# Mutations in a minibinder against a grass peptidylprolyl isomerase

Target, a peptidylprolyl isomerase from Poaceae: MVSELLKTRFEVAQQQANTKGMEQEQDVVLPNGIRHYEMRVGGSDVPRTGDLVVIDLQGRVAGSGREAFVDTFGDGKRPLALVMGSRPYTRGMCEGVEYVLRSMRAGGKRRVVVPPGLAFGDDGADFGEEHVQIPPGATLEYVVQVDKVSIAPA

Starting binder: QSAAEKREALLKRLAKERGVDYDAMYNSEAGIVVANMEKEVAKIKDPEKREARMAQYFDELAEVYQ

The two are predicted to dock like this:
């Protein structure tokens, strides 16, 4: 009884220490107006143009309280695949998220705030089965996780 | 199996799973990704490397859509 309780507390403490050492939320403001918060630092190499990258993505209009216009997290949902550097994007993905992906690694996770000029601009957009609209001039907030980076062979 | 054969097999499988025809599947998210892969490999001049890269792309993409 007591031994198993202590083992469980040790395992939880070990996992929390590992998570704390891997996830470091900092408010980074980039010159292009993107802000991002490092939730987890990944490993291996960052994506380059031409790499196939698999991500999980949740996107919302910042400050709106509305449902996500895209959300791939969760059991039974399909992640988003993209070829870095290519157009068009799918599923509410945008230029600002791709910019951030270039400094992320597999297993990494960030919260990202994207200004409208790197998202859907003055035109806005309409995504998803519920017709969640992105109004003109909207700033977007994403959670993005890199699941896999398929590096091009030499 | 050639990259073209892998492409057709993957998109036909996905179209069947989704209950749509091949053309609808090609215009969906999966078809957009495949078209972007094709644009990228078109930049590779060596035919053997181009084929190998495209085959690699399809192997990775099929894993995503399992």
């Amino acid at each position: 009884m007591v031994s198993e309780l202590l083992k469980t507390r040790f395992e939880v403490a070990q996992q929390q220490a590992n998570t704390k050492g891997m996830e470091q939320e900092q408010d980074v403001v980039l010159p292009n107006g993107i802000r991002h918060y490092e939730m987890r630092v990944g490993g291996s190499d960052v994506p380059r143009t031409g790499d196939l990258v698999v991500i999980d993505l949740q996107g919302r209009v910042a400050g709106s309280g509305r449902e996500a216009f895209v959300d791939t997290f969760g059991d039974g949902k399909r992640p988003l695949a993209l070829v870095m550097g290519s157009r068009p994007y799918t599923r509410g993905m945008c230029e600002g998220v791709e910019y951030v992906l270039r400094s992320m690694r597999a297993g990494g996770k960030r919260r990202v705030v994207v200004p409208p000029g790197l998202a859907f601009g003055d035109d806005g957009a309409d995504f998803g089965e519920e017709h969640v609209q992105i109004p003109p001039g909207a700033t977007l907030e994403y959670v993005v996780q890199v699941d896999k980076v398929s590096i091009a062979p030499a | 199996q050639s990259a073209a054969e892998k492409r057709e097999a993957l998109l036909k499988r996905l179209a069947k799973e989704r209950g749509v025809d091949y053309d609808a599947m090609y215009n969906s998210e999966a078809g957009i990704v495949v078209a972007n892969m094709e644009k990228e490999v078109a930049k590779i001049k060596d035919p053997e490397k181009r084929e190998a890269r495209m085959a690699q792309y399809f192997d990775e993409l099929a894993e995503v859509y399992q």

Every structure and every effect on binding described here was a computed prediction, not a measurement.

1. With E29R in place, the binder was predicted to hold the target far more loosely than the starting design did. E29, on binder helix 3, had formed salt bridges with target R78 and R91 and lain against target T90 and R91. The variant had no reliable pose, plausibly because it put a positive charge between two arginines. The starting design remained the running best.

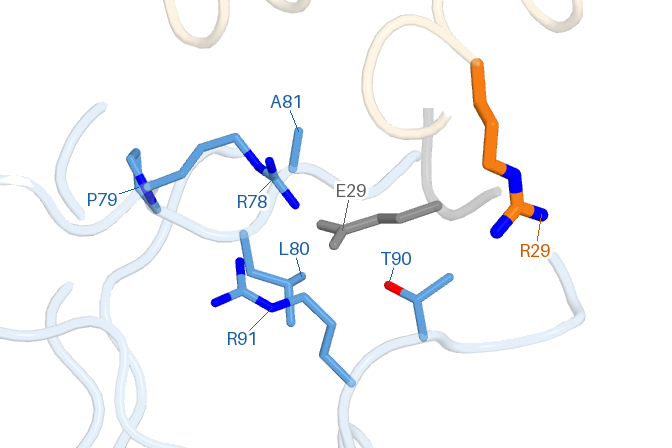
E29R laid onto the earlier pose near target R78, T90 and R91, with the old side chain gray, the new one orange and target residues blue. Dashes in these pictures mark polar contacts in a single prediction; the text follows the consensus of the predictions, so the two can differ.

2. Given I32V+E40D+E60H, diminished binding was expected, and the variant was set aside. On binder helix 3, V32 still touched target P88 and T90, while the shorter D40 kept contact with target V83 but lost G50. On helix 4, H60 preserved the hydrogen bond to target S150. Reduced reach may have mattered, but no mutation could be singled out.

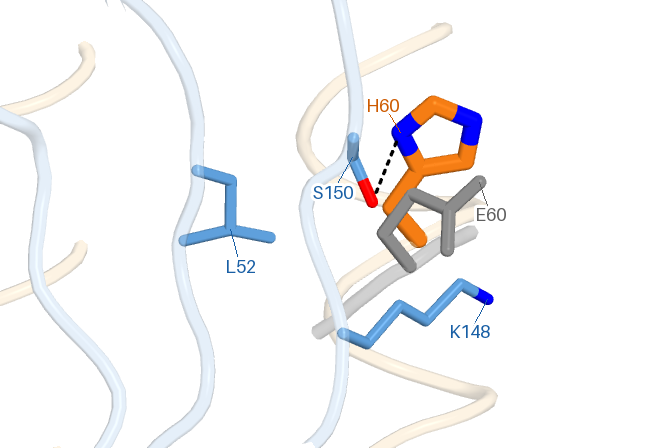
E60H beside target L52, K148 and S150.

3. E48K was expected to leave affinity about the same, and the running best stood. Neither side chain at this helix 4 position made lasting contact with the target, which probably explained why reversing the charge was tolerated. Binder E60 lost its hydrogen bond to target S150 without evident cost.

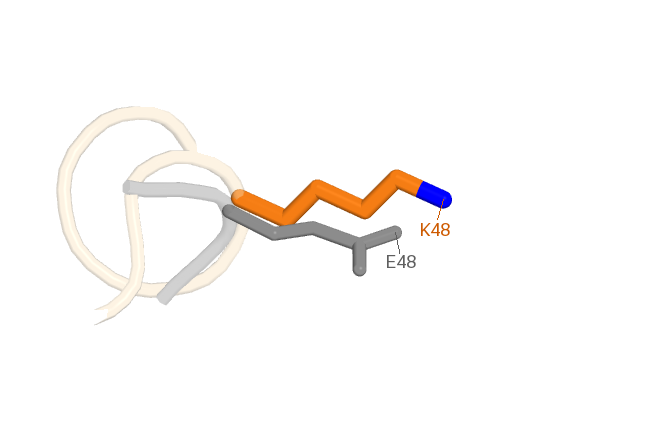
E48K, with no target residue close enough to be drawn.

4. The verdict on E29Q+N36L+E40H was a large predicted loss of binding, and it was discarded. Q29 lacked the charge that had paired with the target arginines. The leucine side chain could not donate a hydrogen bond, as binder N36 had to the backbone of target P88, and H40 replaced a glutamate lying against target G50 and V83. No dependable pose emerged to separate these effects.

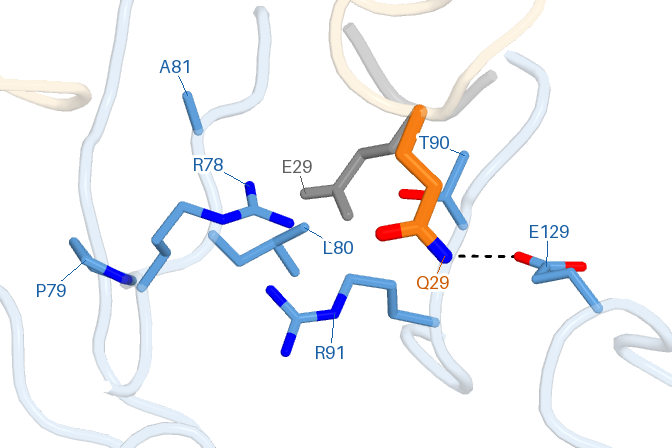
E29Q among target R78, T90 and R91.

5. Once R53D+Y57M was introduced, the binder was predicted to bind much more weakly, so neither mutation was kept. R53 and Y57, on binder helix 4, had both hydrogen-bonded to the backbone of target G50, with R53 resting on target A152 and P153 and Y57 on target L52. D53 retained only P153, and M57 merely grazed L52 and P153. Binder N36 also lost its bond to target P88. The pair had apparently removed a polar anchor, and D53 may also have been repelled by nearby target D51.

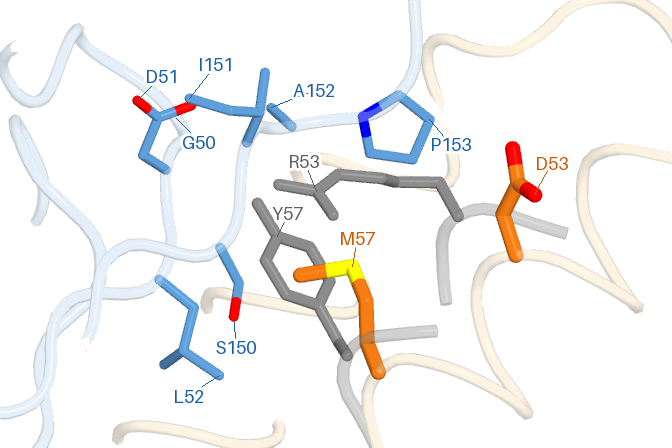
R53D+Y57M near target G50, D51, L52, A152 and P153.

6. For K49A+Y65F, the expectation was greatly diminished binding, and the variant was dropped. Binder K49 had made no persistent target contact, while Y65, at the end of helix 4, had lain against target R78. Phenylalanine kept the ring but lacked the hydroxyl, which might have suited that polar neighbor. The variant could not be placed with confidence, and the earlier contacts did not explain so large an effect.

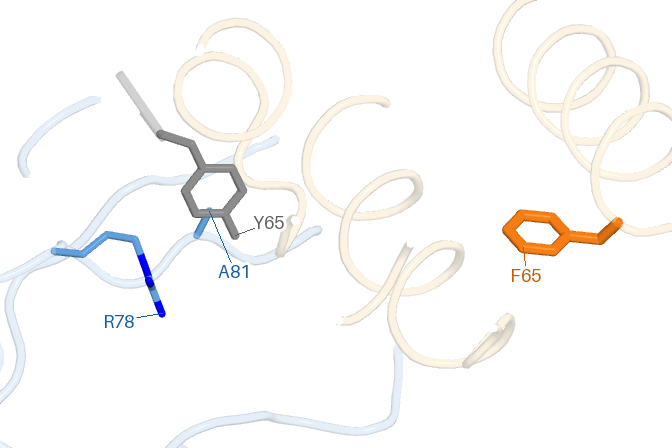
Y65F laid onto the earlier pose near target R78 and A81.

7. E29Y+V33F+R53Y was expected to lower affinity sharply and was not retained. It removed the salt bridges of binder E29 and the arginine that bonded to target G50. It also put a large ring at binder position 33, where valine had only brushed target L52, A81 and V83. Lost charges and crowding were both possible causes, but there was no credible pose to inspect.

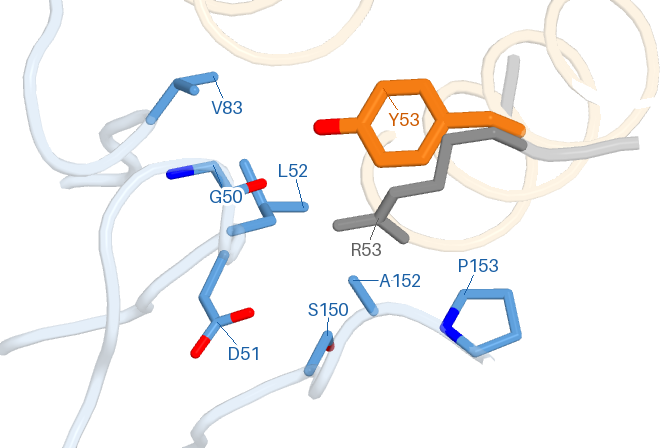
R53Y laid onto the earlier pose near target G50, D51, A152 and P153.

8. E60D was judged roughly neutral for predicted binding, leaving the running best unchanged. The shorter acid still touched target S150 and hydrogen-bonded to it, although binder E40 lost contact with target V83. The full length of glutamate seemed unnecessary here.

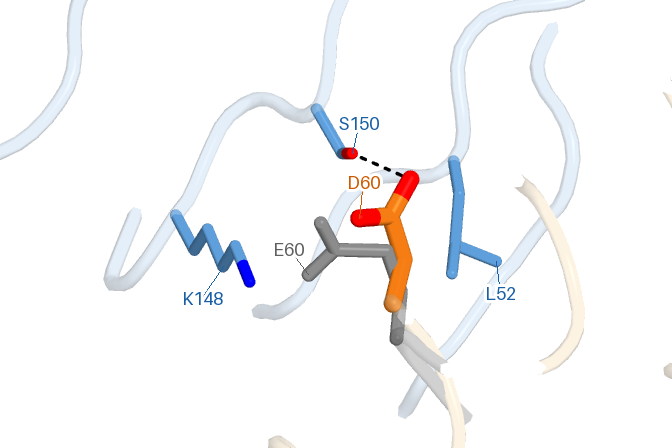
E60D beside target L52, K148 and S150.

9. With M37F, the binder was predicted to grip the target far less firmly, and the mutation was rejected. M37, on binder helix 3, had rested on target V83, and the variant yielded no trustworthy pose. Both side chains were hydrophobic, so shape was the likelier problem: a rigid ring may not have fitted where flexible methionine did.

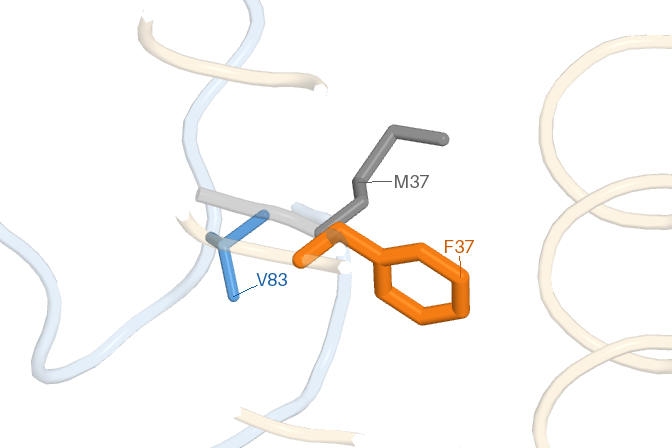
M37F laid onto the earlier pose beside target V83.

10. Given N36D+Y57N+E60S, much poorer binding was expected, and the variant went no further. Binder D36 still touched target V83 and S86 but, having no side-chain donor, lost the bond to the P88 backbone. N57 stayed on target L52 and bonded to S150 instead of G50, while S60 scarcely reached the target. The pose shifted, and binder R53 also let go of target G50. A new contact between binder L61 and target L52 apparently could not offset the lost backbone bonds.

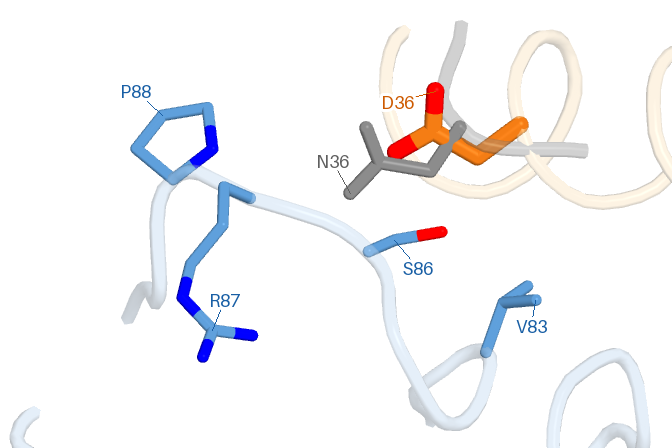
N36D beside target V83, S86, R87 and P88.

11. I32A was expected to reduce affinity and was not carried forward. Isoleucine had covered target P88 and T90, whereas alanine held no lasting contact. Binder E29 also left target T90, N36 lost its bond to P88, and M37 left V83. The branched hydrophobic side chain thus seemed to help seat helix 3 against this target loop.

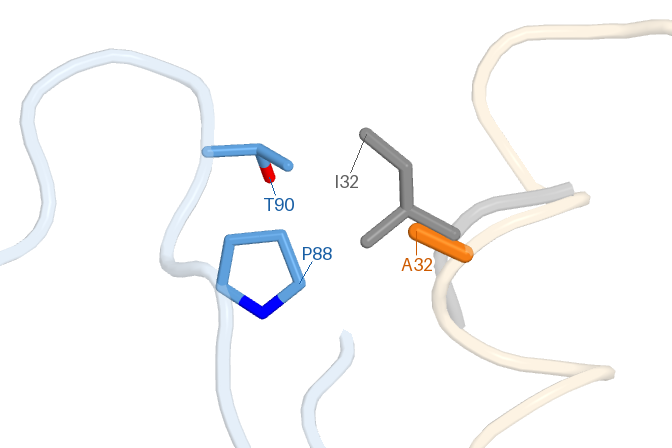
I32A near target P88 and T90.

12. The prediction for E29Y was weaker binding, and the running best stood. Tyrosine still lay against target T90 and R91 but could form no salt bridges, and binder N36 lost its bond to target P88. Binder E17 now paired with target R78, although binder R13 came near it too. With this mutation isolated, packing alone appeared to be an incomplete substitute for the acid.

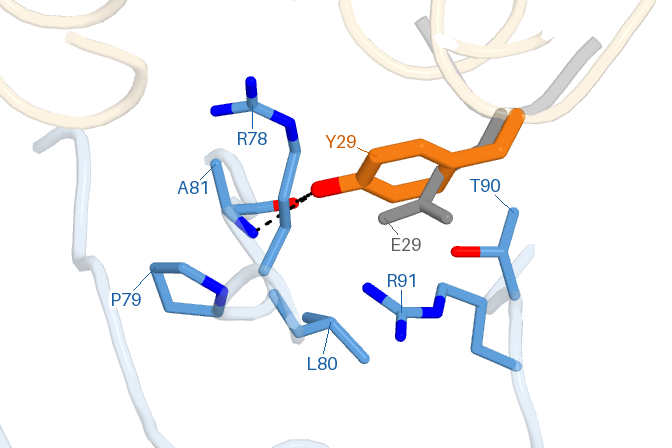
E29Y among target R78, T90 and R91.

13. Once E29K+R53K was made, the binder was predicted to bind far more loosely, and both mutations were discarded. No convincing pose was found. Like R29 earlier, K29 would have presented a positive charge to target R78 and R91. K53 kept its charge but lost the guanidinium group suited to bonding with target G50, although its share of the loss was unknown.

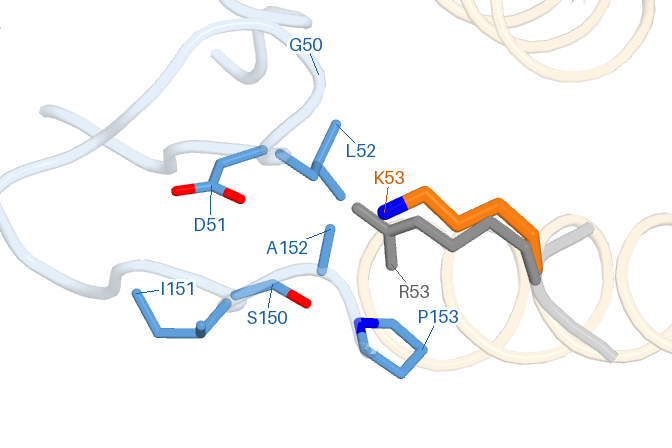
R53K near target G50, D51, A152 and P153.

14. Given E60L, essentially unaltered binding was expected, so the running best was kept. Leucine exchanged the hydrogen bond to target S150 for packing against target L52, V54 and K148. Binder R53 gained bonds to S150 and a salt bridge with target D51, while helix 3 lost contacts with target V83, P88 and T90. The gains and losses appeared to cancel.

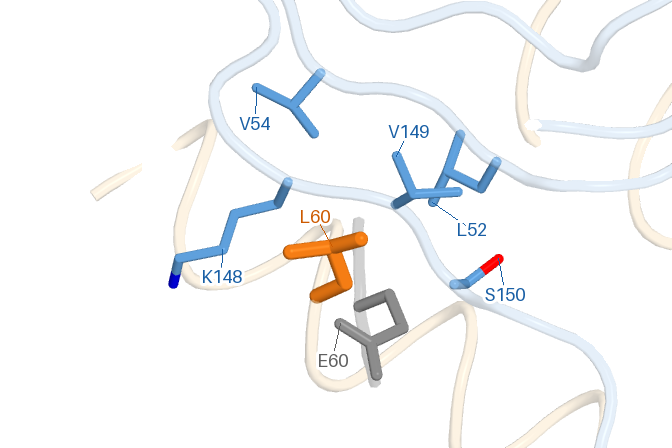
E60L beside target L52, V54, K148 and S150.

15. Q56K+E60D was expected to leave affinity much as it was and was not adopted. On binder helix 4, K56 stayed against target P153 but lost glutamine's hydrogen bond to the backbone of target I151. D60 kept its bond to target S150 and added a salt bridge with K148. The I151 bond was therefore either dispensable or compensated.

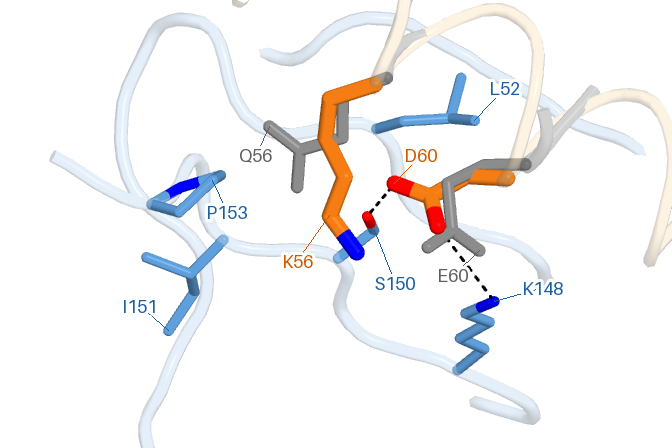
Q56K+E60D near target K148, S150, I151 and P153.

16. S28T+N36Q+A62E was judged favorable for predicted binding and became the running best. Binder positions 28, in a loop, and 62, on helix 4, had no stable target contact before or after. Q36 kept its packing on target V83 and S86 and bonded to the backbones of both R87 and P88, probably through its longer reach. Target R78 gained a backbone hydrogen bond with binder Y65 and a salt bridge with E17, while binder R13 replaced R18 as its like-charged neighbor. Q36 was a plausible contributor, but the gain belonged to the combination.

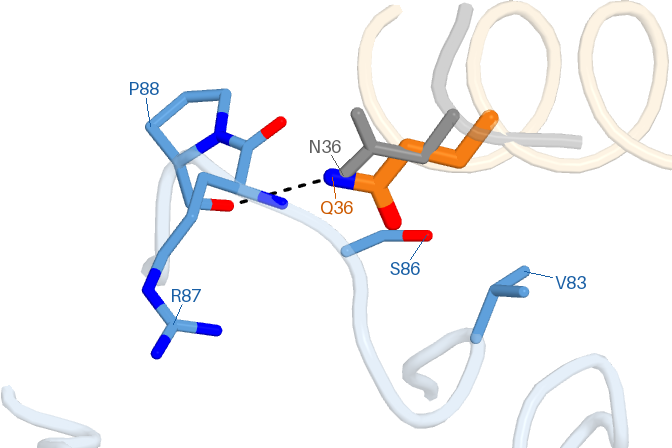
N36Q beside target V83, S86, R87 and P88.

17. With L10F+E63K added, the binder was predicted to bind more tightly, and this variant became the running best. Position 10, on binder helix 1, stayed clear of the target, and K63, on helix 4, gave up the salt bridge from E63 to target K148. These local changes did not explain the gain. Elsewhere, target R78 paired with binder E29 instead of E17 and met V64, while R18 replaced R13 nearby. A subtle repositioning may have helped.

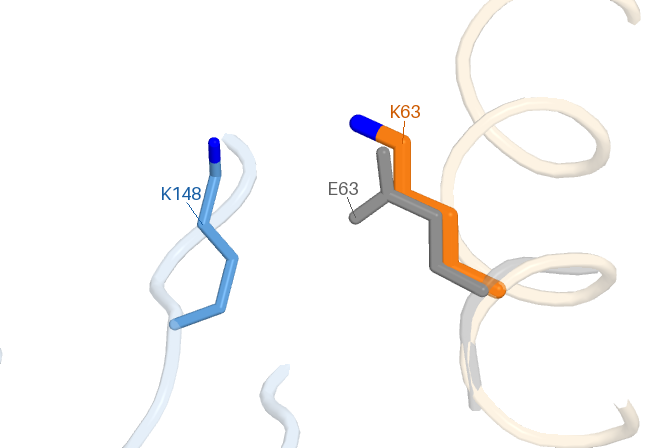
E63K near target K148.

18. Given R18E, improved binding was expected, and the mutation joined the running best. R18, on binder helix 1, had placed a positive charge close to target R78. E18 made no enduring target contact, and binder Y65 lost a hydrogen bond to R78. The benefit therefore probably came from relieving repulsion rather than from forming a new bond.

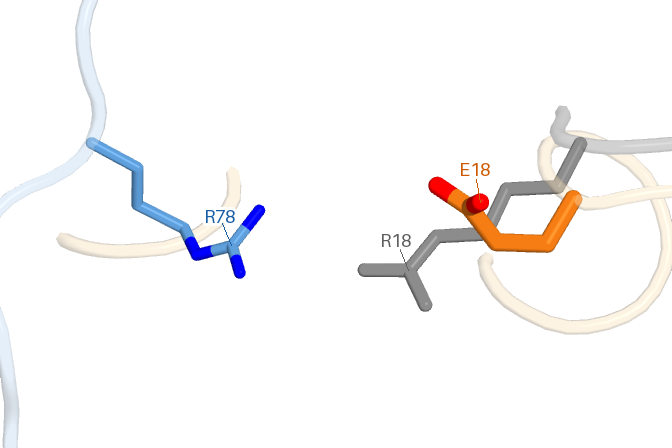
R18E near target R78.

19. Q36N+Q56M+E60I was expected to leave affinity about level, and the running best stood. Binder N36 bonded to target P88 but not R87, whose backbone binder K39 engaged instead. M56 kept contact with target P153 but lost the I151 bond. I60 traded a salt bridge with target K148 for packing on L52, K148 and S150. Binder R53 lost its bonds to target G50 and D51, while M37 regained target V83 and K63 no longer lay close to K148. These offsetting changes left the separate value of Q36 unresolved.

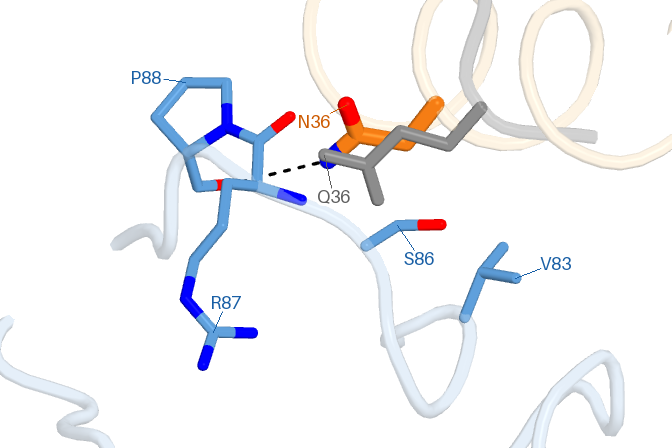
Q36N beside target V83, S86, R87 and P88.

The best design overall was variant 18, carrying L10F+R18E+S28T+N36Q+A62E+E63K. Its interface was modelled with confidence, and it was predicted to bind far better than the starting design.

Final binder: QSAAEKREAFLKRLAKEEGVDYDAMYNTEAGIVVAQMEKEVAKIKDPEKREARMAQYFDELEKVYQ

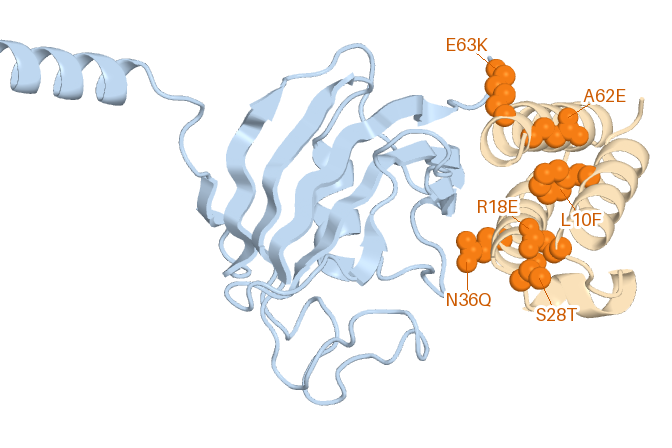
The final complex, with the target pale blue, the binder pale orange and the side chains that differ from the start shown as orange spheres.

The predictions favored an interface carried by binder helices 3 and 4. On helix 3, they favored an acid at position 29 facing target R78 and R91, a branched hydrophobic side chain at 32 over target P88 and T90, and an amide at 36 able to reach the backbone of that loop. On helix 4, they favored keeping R53 and Y57 around target G50, D51 and L52, along with V64 and Y65 near target R78, although none of these was mutated alone. Binder position 60 accepted acidic or aliphatic side chains, 48 and 56 tolerated lysine, and the salt bridge from 63 was dispensable. The predictions argued against positive charge near target R78 at binder position 18 and probably 29, against shrinking position 32 to alanine, against phenylalanine at 37, and against combinations that stripped the backbone bonds to target G50 and P88 together.